# Side-chain replacements in a nanobody directed at a response regulatory domain

The surface covered by the binder consisted of helices and adjoining loops, with nonpolar side chains lying among charged ones. It belonged to the target, a response regulatory domain-containing protein from Actinomycetaceae. All structures and binding outcomes described here were computed, and none was measured.

Target sequence: MTEHNAGAENTEKDAVRILLYSDNRNVRREVIDSLGVRLGANMPKISWTEAATWQGAELKVREGKFDLMILDAEASKLGGIGLGMKIRDEINPDIPYIVLIARPQDEWLARVAKPAAVLSCPVNPRELAVTVREVLKKH

Starting nanobody (VHH, 116 residues): QVQLQESGGGLVQPGGSLRLSCAASGDISGAYLLGWYRQSPGKQRELVATILRNGERQHVYSVKGRFTISRENAKNAWYLQMNSLKPEDTGVYYCHAIDSSSGNSWGQGTQVTVSS

Predicted starting complex, target first:
């Protein structure tokens, strides 16, 4: 007779904290929906923080802690490539980031910024999930 | 908004040299990336070279060894030295900058023609 339920109660400390930067609500929704609640059966829950502006994203990085950033290169003003460089140079060099690009020819520019990965929009859910898991394993 | 103006384009024979300059209306010392793009007739604009805030330079393979990007923060300018020019280098060259105050800034372009 096993009377103890070791029910997992996830705390905010155990969550994977992901910053998602895009000024496009549809891009943000697609990314969140693609990853779901967890990255896998034995993975922690995802704690999302969304930012629609680079100033908002920067403030959130200064105020909080993140395990990963997902940055849309197409975001207006300072796109995800520029924001990734800014955060690494000025705030926290240790947060890995994934850059989302719209055109294949932009991959070269994205790679100059040395992100952990570059993915094309519209995101493929399986590719995104695999990429996120791989990036988090290395960090 | 930082305004960018290219100069130094022109007509040159194959094997010749040109130096492109980009003058910025404001301080570029904090820019995360300064770059040069080009657009050949009938093609999309393509990246040619970049120089990062930390001084790291990158050049596309087709120009490596022939083109060199450089920057002069005191003059709010950066340059593309183009040596051993080939007809396929013909196009409109645009300077580009990424910084937090202006975001992405582009020049109006300068024509480079390499004619055999």
């Amino acid at each position: 007779m096993t009377e103890h339920n070791a029910g997992a109660e996830n705390t905010e400390k155990d969550a994977v904290r992901i910053l998602l930067y895009s000024d496009n609500r549809n891009v943000r929704r697609e990314v969140i929906d693609s990853l779901g609640v967890r990255l896998g059966a034995n993975m922690p829950k995802i704690s999302w923080t969304e930012a629609a502006t680079w100033q908002g994203a920067e403030l959130k990085v200064r105020e909080g802690k993140f395990d990963l950033m997902i940055l849309d290169a197409e975001a207006s003003k300072l796109g995800g490539i520029g924001l990734g460089m800014k955060i690494r140079d000025e705030i926290n060099p240790d947060i890995p980031y994934i850059v989302l690009i719209a055109r294949p020819q932009d991959e070269w520019l994205a790679r100059v910024a040395k992100p952990a990965a570059v993915l094309s929009c519209p995101v493929n859910p399986r590719e995104l999930a695999v990429t996120v898991r791989e990036v988090l394993k290395k960090h | 908004q930082v305004q960018l103006q290219e100069s130094g384009g022109g007509l040159v024979q194959p094997g010749g040299s040109l130096r492109l300059s980009c003058a910025a209306s404001g301080d570029i010392s904090g820019a995360y990336l300064l770059g040069w793009y080009r657009q050949s007739p009938g093609k999309q604009r393509e990246l040619v070279a970049t120089i990062l805030r930390n001084g790291e330079r990158q050049h596309v393979y087709s120009v490596k060894g022939r083109f060199t990007i450089s920057r002069e923060n005191a003059k709010n300018a950066w340059y593309l030295q183009m040596n051993s020019l080939k007809p396929e280098d013909t196009g409109v060259y645009y300077c580009h900058a990424i910084d937090s105050s202006s975001g992405n800034s582009w020049g109006q372009g300068t024509q480079v023609t390499v004619s055999s």

Residues were numbered sequentially along each chain, without an antibody numbering scheme. Each round made replacements in the parent sequence, meaning the best design up to that point, and was judged against it. Because replacements came in pairs, the explanations offered for them are inferences.

## The CDR loops across the target helices

Round 1 introduced Y32F in CDR1 and S100E in CDR3, under which predicted affinity for the target went up. Binder Phe32 gave up the tyrosine's hydrogen bonds to target Lys86 and Glu90, but still lay against Met85 and Lys86 and also reached Leu78. Binder Glu100 kept the serine's contacts with target Trp54 and Lys86 and added a salt bridge to that lysine, which may have outweighed the nearby like charge of Glu90. Binder Arg53 also gained a salt bridge to target Asp89. Both replacements were carried forward.

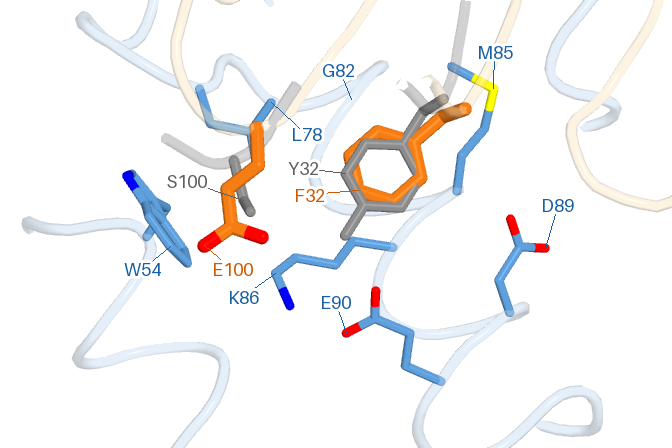
Y32F and S100E near target Trp54, Met85, Lys86 and Glu90, with old side chains in gray, new ones in orange and target residues in blue. Only one of the repeated predictions is pictured each time, with dashes for its possible hydrogen bonds; only those that persist from model to model count as bonds in the text.

For T50Y in CDR2 with E100Y, in round 2, predicted binding was far lower. In the parent sequence, Thr50 only grazed target Val112, while Glu100 paired with target Lys86. The variant could not be placed reliably on the target. Loss of the charge pair, or a lack of room for the aromatic rings, could have been responsible.

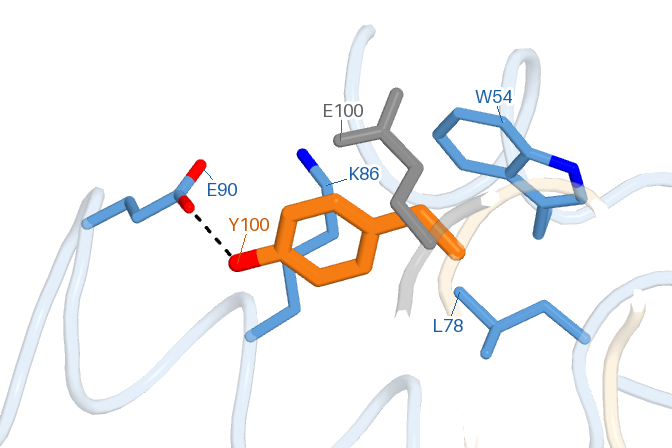
E100Y beside target Trp54, Lys86 and Glu90.

In round 3, Q58Y in CDR2 and G103Y in CDR3 were expected to weaken the complex greatly. Binder Gln58 had made glancing contact with target Val112, as had binder Gly103 with target Lys77. No dependable binding arrangement emerged, so crowding by the tyrosines remained only a possibility.

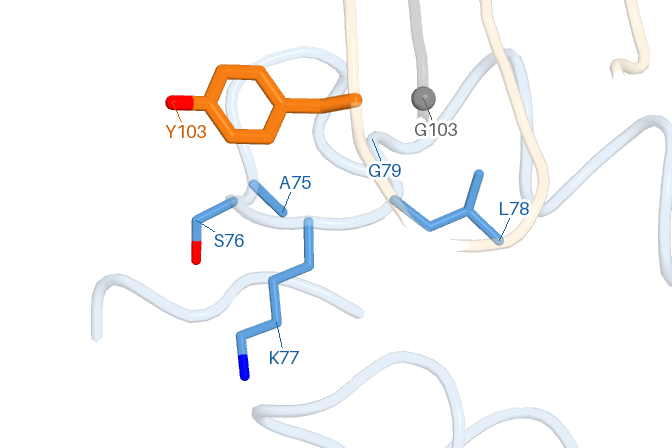
G103Y beside target Lys77, Leu78 and Gly79.

Round 4 combined Q58N with D99T in CDR3, a pair judged a winner for predicted binding. Although shorter than glutamine, binder Asn58 settled against target Trp108 and Val112, suggesting a closer fit to this nonpolar patch. Binder Thr99 brushed target Leu78 just as the aspartate had, but without placing a charge beside the leucine. Both replacements entered the parent sequence.

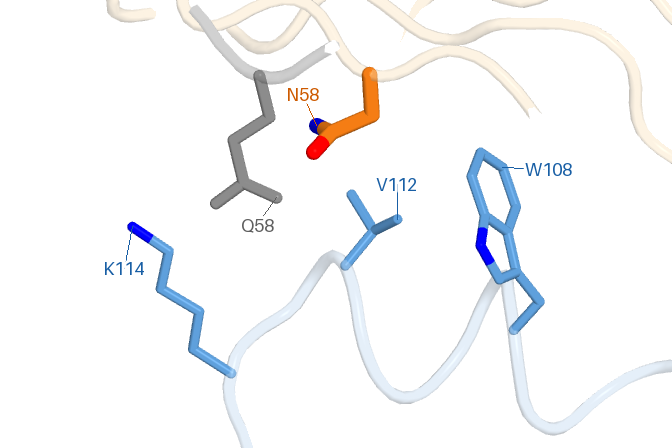
Q58N with target Trp108, Val112 and Lys114.

## Target Met85, Lys86 and their surroundings

With R53N in CDR2 and I98R in CDR3, the finding of round 5 was that modelled binding deteriorated sharply. Binder Arg53 had formed salt bridges with target Asp89 and Glu90, and binder Ile98 had rested lightly on target Leu78, Ile81, Gly82 and Met85. The variant had no trustworthy placement. Asparagine could not supply the positive charge, and arginine probably suited the nonpolar patch poorly.

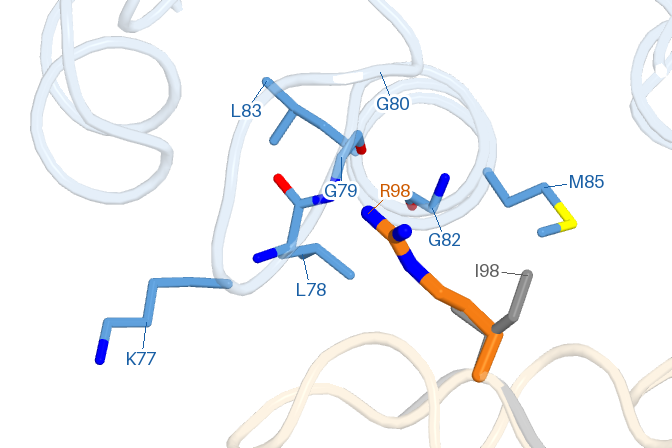
I98R, with the variant laid onto the earlier design's pose, near target Leu78, Gly82 and Met85.

Under L52E in CDR2 and I98A, in round 6, computed affinity fell steeply. Binder Leu52 had been seated against target Val112, and binder Ile98 had faced the patch around target Met85. The new complex was too uncertain to interpret, but both replacements removed nonpolar surface, which plausibly mattered opposite these hydrophobic residues.

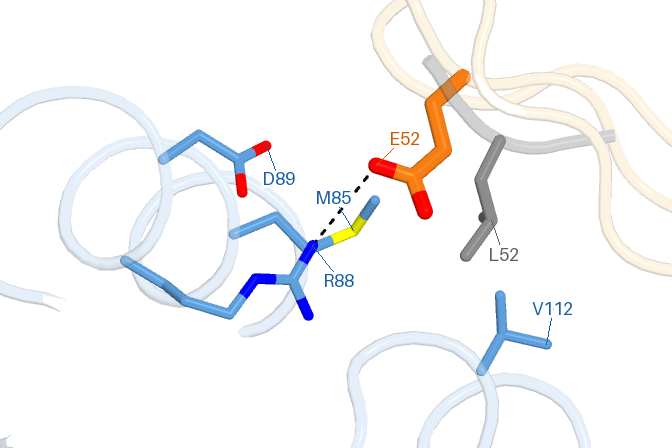
L52E among target Met85, Arg88, Asp89 and Val112.

For T50V with E100Q, in round 7, predicted binding was lower. Binder Val50 sat more firmly against target Val112 than the threonine had, and binder Gly103 gained a backbone hydrogen bond with target Lys77. Binder Gln100 stayed against target Trp54 and Lys86, but a neutral hydrogen bond took the place of the salt bridge. Since glutamine nearly matches glutamate in shape, the missing charge was a likely cost.

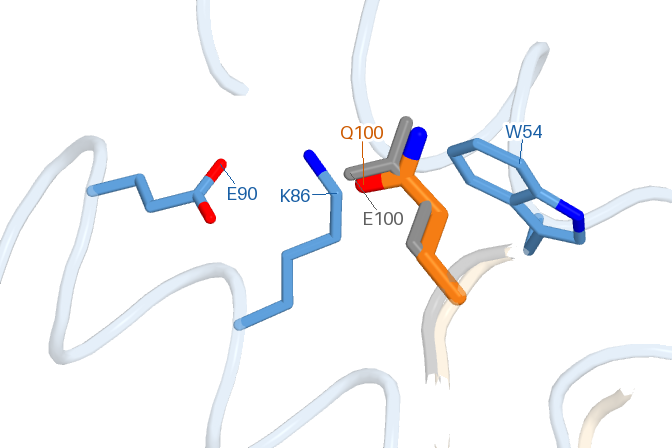
E100Q with target Trp54, Lys86 and Glu90.

In round 8, F32M and R53S were expected to weaken the complex severely. They removed the binder ring that lay on target Leu78, Met85 and Lys86, along with the positive charge that engaged target Asp89 and Glu90. No reliable pose was obtained. A flexible methionine and a short, neutral serine may have been poor substitutes along this helix.

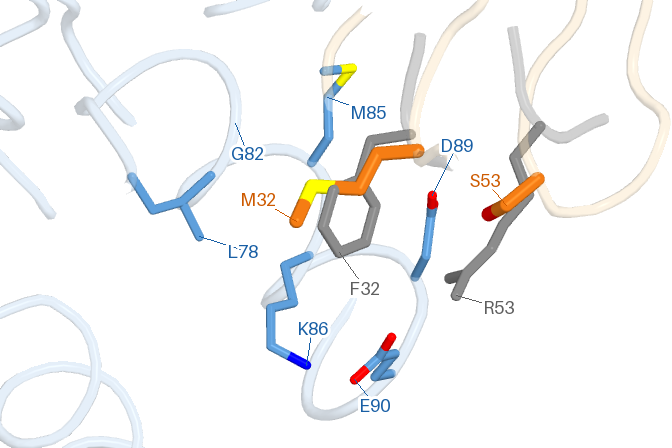
F32M and R53S near target Met85, Lys86, Asp89 and Glu90.

Round 9 paired E56F in CDR2 with E100N and counted as a heavy loss for predicted binding. In the parent sequence, Glu56 and Glu100 formed salt bridges with target Lys114 and Lys86, respectively. The variant's position on the target was uncertain, perhaps because both lysines had lost their acidic partners.

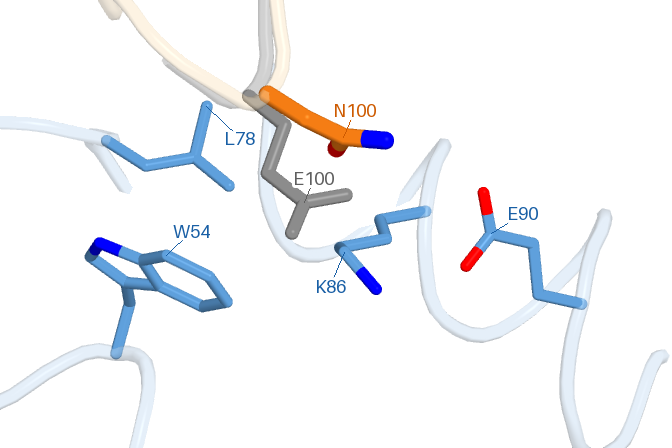
E100N, with the variant superposed on the earlier design's pose, beside target Trp54, Lys86 and Glu90.

For E56W with E100Y, the result of round 10 was that modelled binding deteriorated markedly. The same binder glutamates were exchanged, now both for aromatic residues, and again no credible pose resulted. Aromatic rings can associate with lysine, but here they apparently did not make up for the salt bridges to target Lys114 and Lys86.

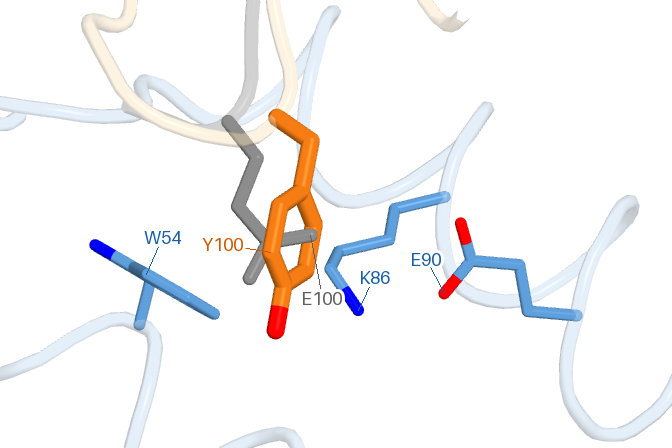
E100Y, with the variant overlaid on the earlier design's pose, beside target Trp54, Lys86 and Glu90.

Under the CDR3 replacements E100I and S102N, in round 11, predicted affinity went down a long way. Binder Ile100 retained contact with target Trp54 and Lys86 but could form no salt bridge, while binder Asn102 skimmed target Lys77 much as the serine had. Binder Val60 gained contact with target Trp108, and binder Gly103 a backbone hydrogen bond with target Lys77. These gains did not compensate, suggesting that packing alone at position 100 was no match for the charge pair.

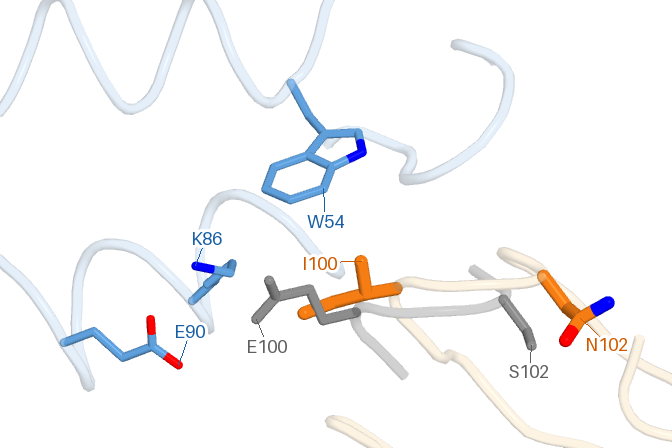
E100I and S102N, shown with target Trp54, Lys86 and Glu90.

For F32V with T99R, in round 12, computed binding was much lower. Binder Phe32 had spanned target Leu78, Met85 and Lys86, and binder Thr99 had just reached that leucine. The variant could not be positioned with confidence. Valine may have been too short to cover the same surface, and arginine brought bulk and charge near a nonpolar residue. The parent sequence remained that of round 4.

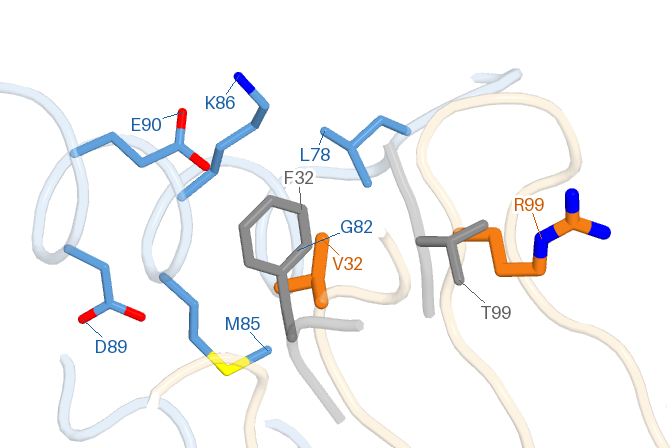
F32V and T99R near target Leu78, Met85 and Lys86.

## The target loop from Lys77 to Gly79

In round 13, the CDR3 replacements S101A and G103D were expected to strengthen the complex. Binder Gly103 had only brushed target Lys77 and Leu78. Asp103 lay against that leucine, formed a backbone-to-backbone hydrogen bond with target Lys77 and hydrogen-bonded to the backbone of target Gly79. Binder Ala101 touched target Lys77 lightly, where the serine had made no consistent contact. Better anchoring to this loop plausibly explained the gain, which came even though binder Glu100 now sat near the like charge of target Glu58. Both replacements were retained.

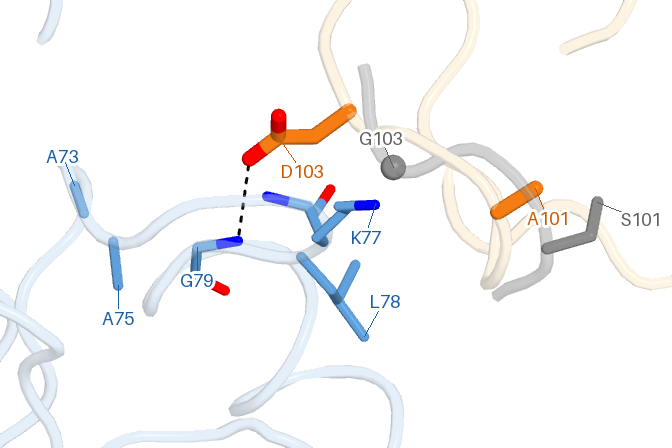
G103D and S101A beside target Lys77, Leu78 and Gly79.

## The helical face from Ile81 to Val112

Round 14 combined F32Y with N58F and was judged about neutral for predicted binding. Restoring binder Tyr32 recovered hydrogen bonds to target Lys86 and Glu90. Binder Phe58 covered target Trp108 as well as Val112, whereas Asn58 in this parent sequence rested on the valine alone, and binder Ile98 closed up on target Met85. The added contacts did not explain the level outcome, and neither replacement was kept.

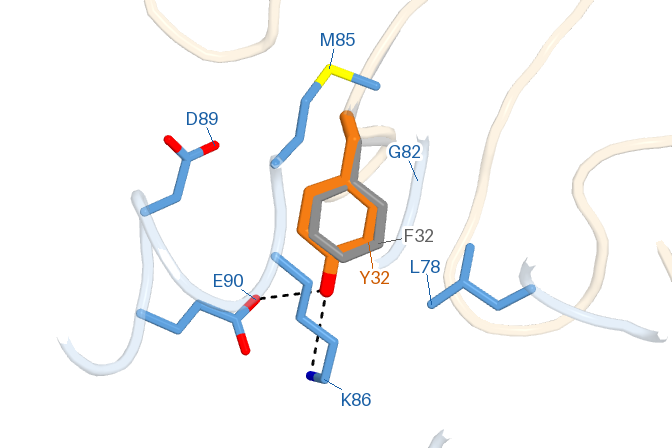
F32Y with target Met85, Lys86 and Glu90.

With F32L and R53I, the conclusion of round 15 was that modelled binding deteriorated. Binder Leu32 contacted target Leu78, Gly82 and Lys86 but left Met85, which binder Leu52 now met. Binder Ile53 scarcely reached target Asp89, and the arginine's salt bridge to target Glu90 was gone. A nonpolar side chain probably offered little to this acidic edge.

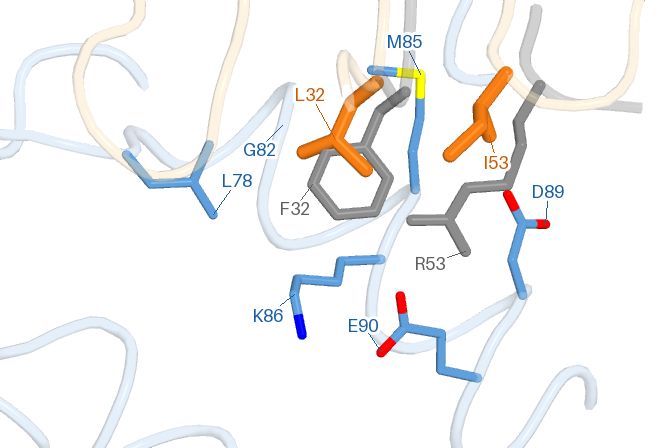
F32L and R53I near target Leu78, Lys86, Asp89 and Glu90.

Under L52Y and E56Q, in round 16, computed affinity went down. Binder Tyr52 extended beyond target Val112 to Met85 and Lys114 and hydrogen-bonded to the valine's backbone, but binder Gln56 lost the salt bridge to that lysine. Binder Leu33 and Leu47 shifted onto target Val112, leaving target Leu109 and Trp108, respectively, and binder Asn58 lost its hold on the valine. The missing charge pair and the rearranged packing may both have contributed.

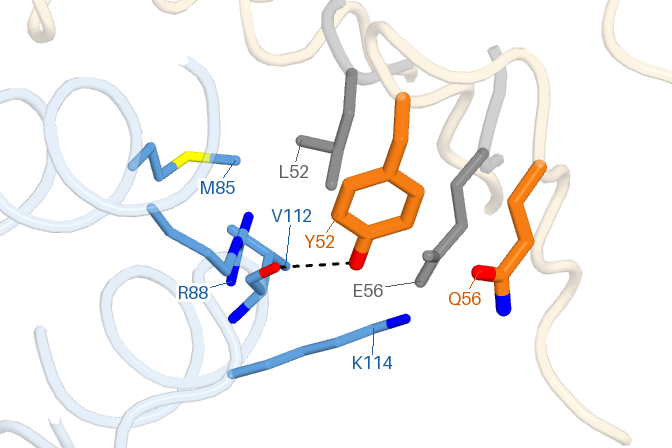
L52Y and E56Q with target Met85, Val112 and Lys114.

For I98V with T99V, in round 17, predicted binding was far lower. The shorter binder Val98 no longer reached target Ile81 or Leu109, while binder Val99 grazed target Leu78 as the threonine had. Binder Phe32 gained contact with target Glu90, but binder Glu100 lost its salt bridge to target Lys86. These modest chemical changes may therefore have altered how CDR3 was seated.

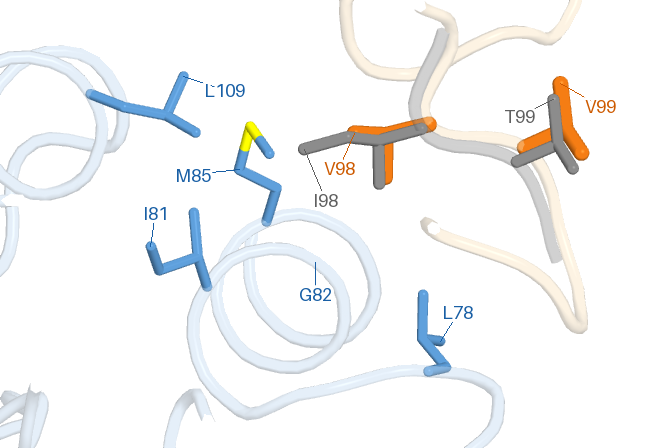
I98V and T99V near target Leu78, Ile81, Met85 and Leu109.

In round 18, F32Y and I98F were expected to weaken the complex greatly. Binder Tyr32 again hydrogen-bonded to target Lys86 and Glu90. Binder Phe98 pressed on target Ile81, Gly82, Met85 and Leu109, which isoleucine had touched only lightly, but binder Glu100 lost its packing against target Trp54 and Lys86. Since Tyr32 had been tolerated alongside N58F, displacement of CDR3 by the ring at position 98 seemed the likelier cause, although that replacement was not tested alone.

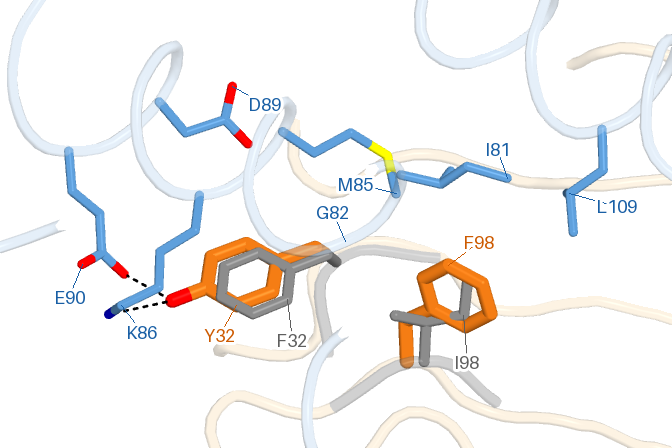
F32Y and I98F with target Ile81, Met85, Lys86 and Leu109.

## The interface as a whole

The best design overall came from round 13 and carried Y32F, Q58N, D99T, S100E, S101A and G103D. It was predicted to bind far better than the starting nanobody, and its interface was modelled with confidence.

Final sequence: QVQLQESGGGLVQPGGSLRLSCAASGDISGAFLLGWYRQSPGKQRELVATILRNGERNHVYSVKGRFTISRENAKNAWYLQMNSLKPEDTGVYYCHAITEASDNSWGQGTQVTVSS

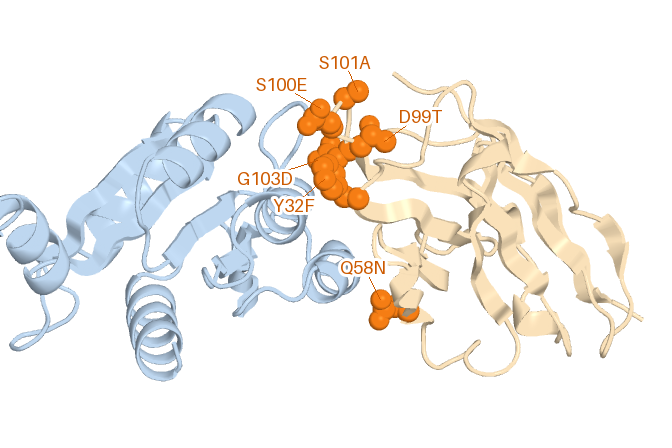
The whole final complex, with the target in pale blue, the binder in pale orange and side chains that differ from the start as orange spheres.

The predictions favored a nonpolar center, with binder Phe32, Leu33, Leu47 and Leu52 covering target Met85, Trp108, Leu109 and Val112, and binder Asn58 alongside. Tyr32 with Phe58 served about equally well. Around that center they favored complementary charges: binder Arg53 opposite target Glu90, binder Glu56 opposite target Lys114, and binder Glu100 opposite target Lys86. In CDR3 they also favored retaining isoleucine at position 98 and adding Asp103, which arrived with Ala101 and hydrogen-bonded to the backbone of the target loop.

The predictions disfavored every pair that removed the charge at binder position 53, 56 or 100, and every pair that made Ile98 smaller, aromatic or charged. Pairs that removed the aromatic ring at position 32 or replaced Leu52 also fared worse. Extra contacts did not by themselves improve predicted binding, particularly when an existing salt bridge or neighboring packing was lost in exchange.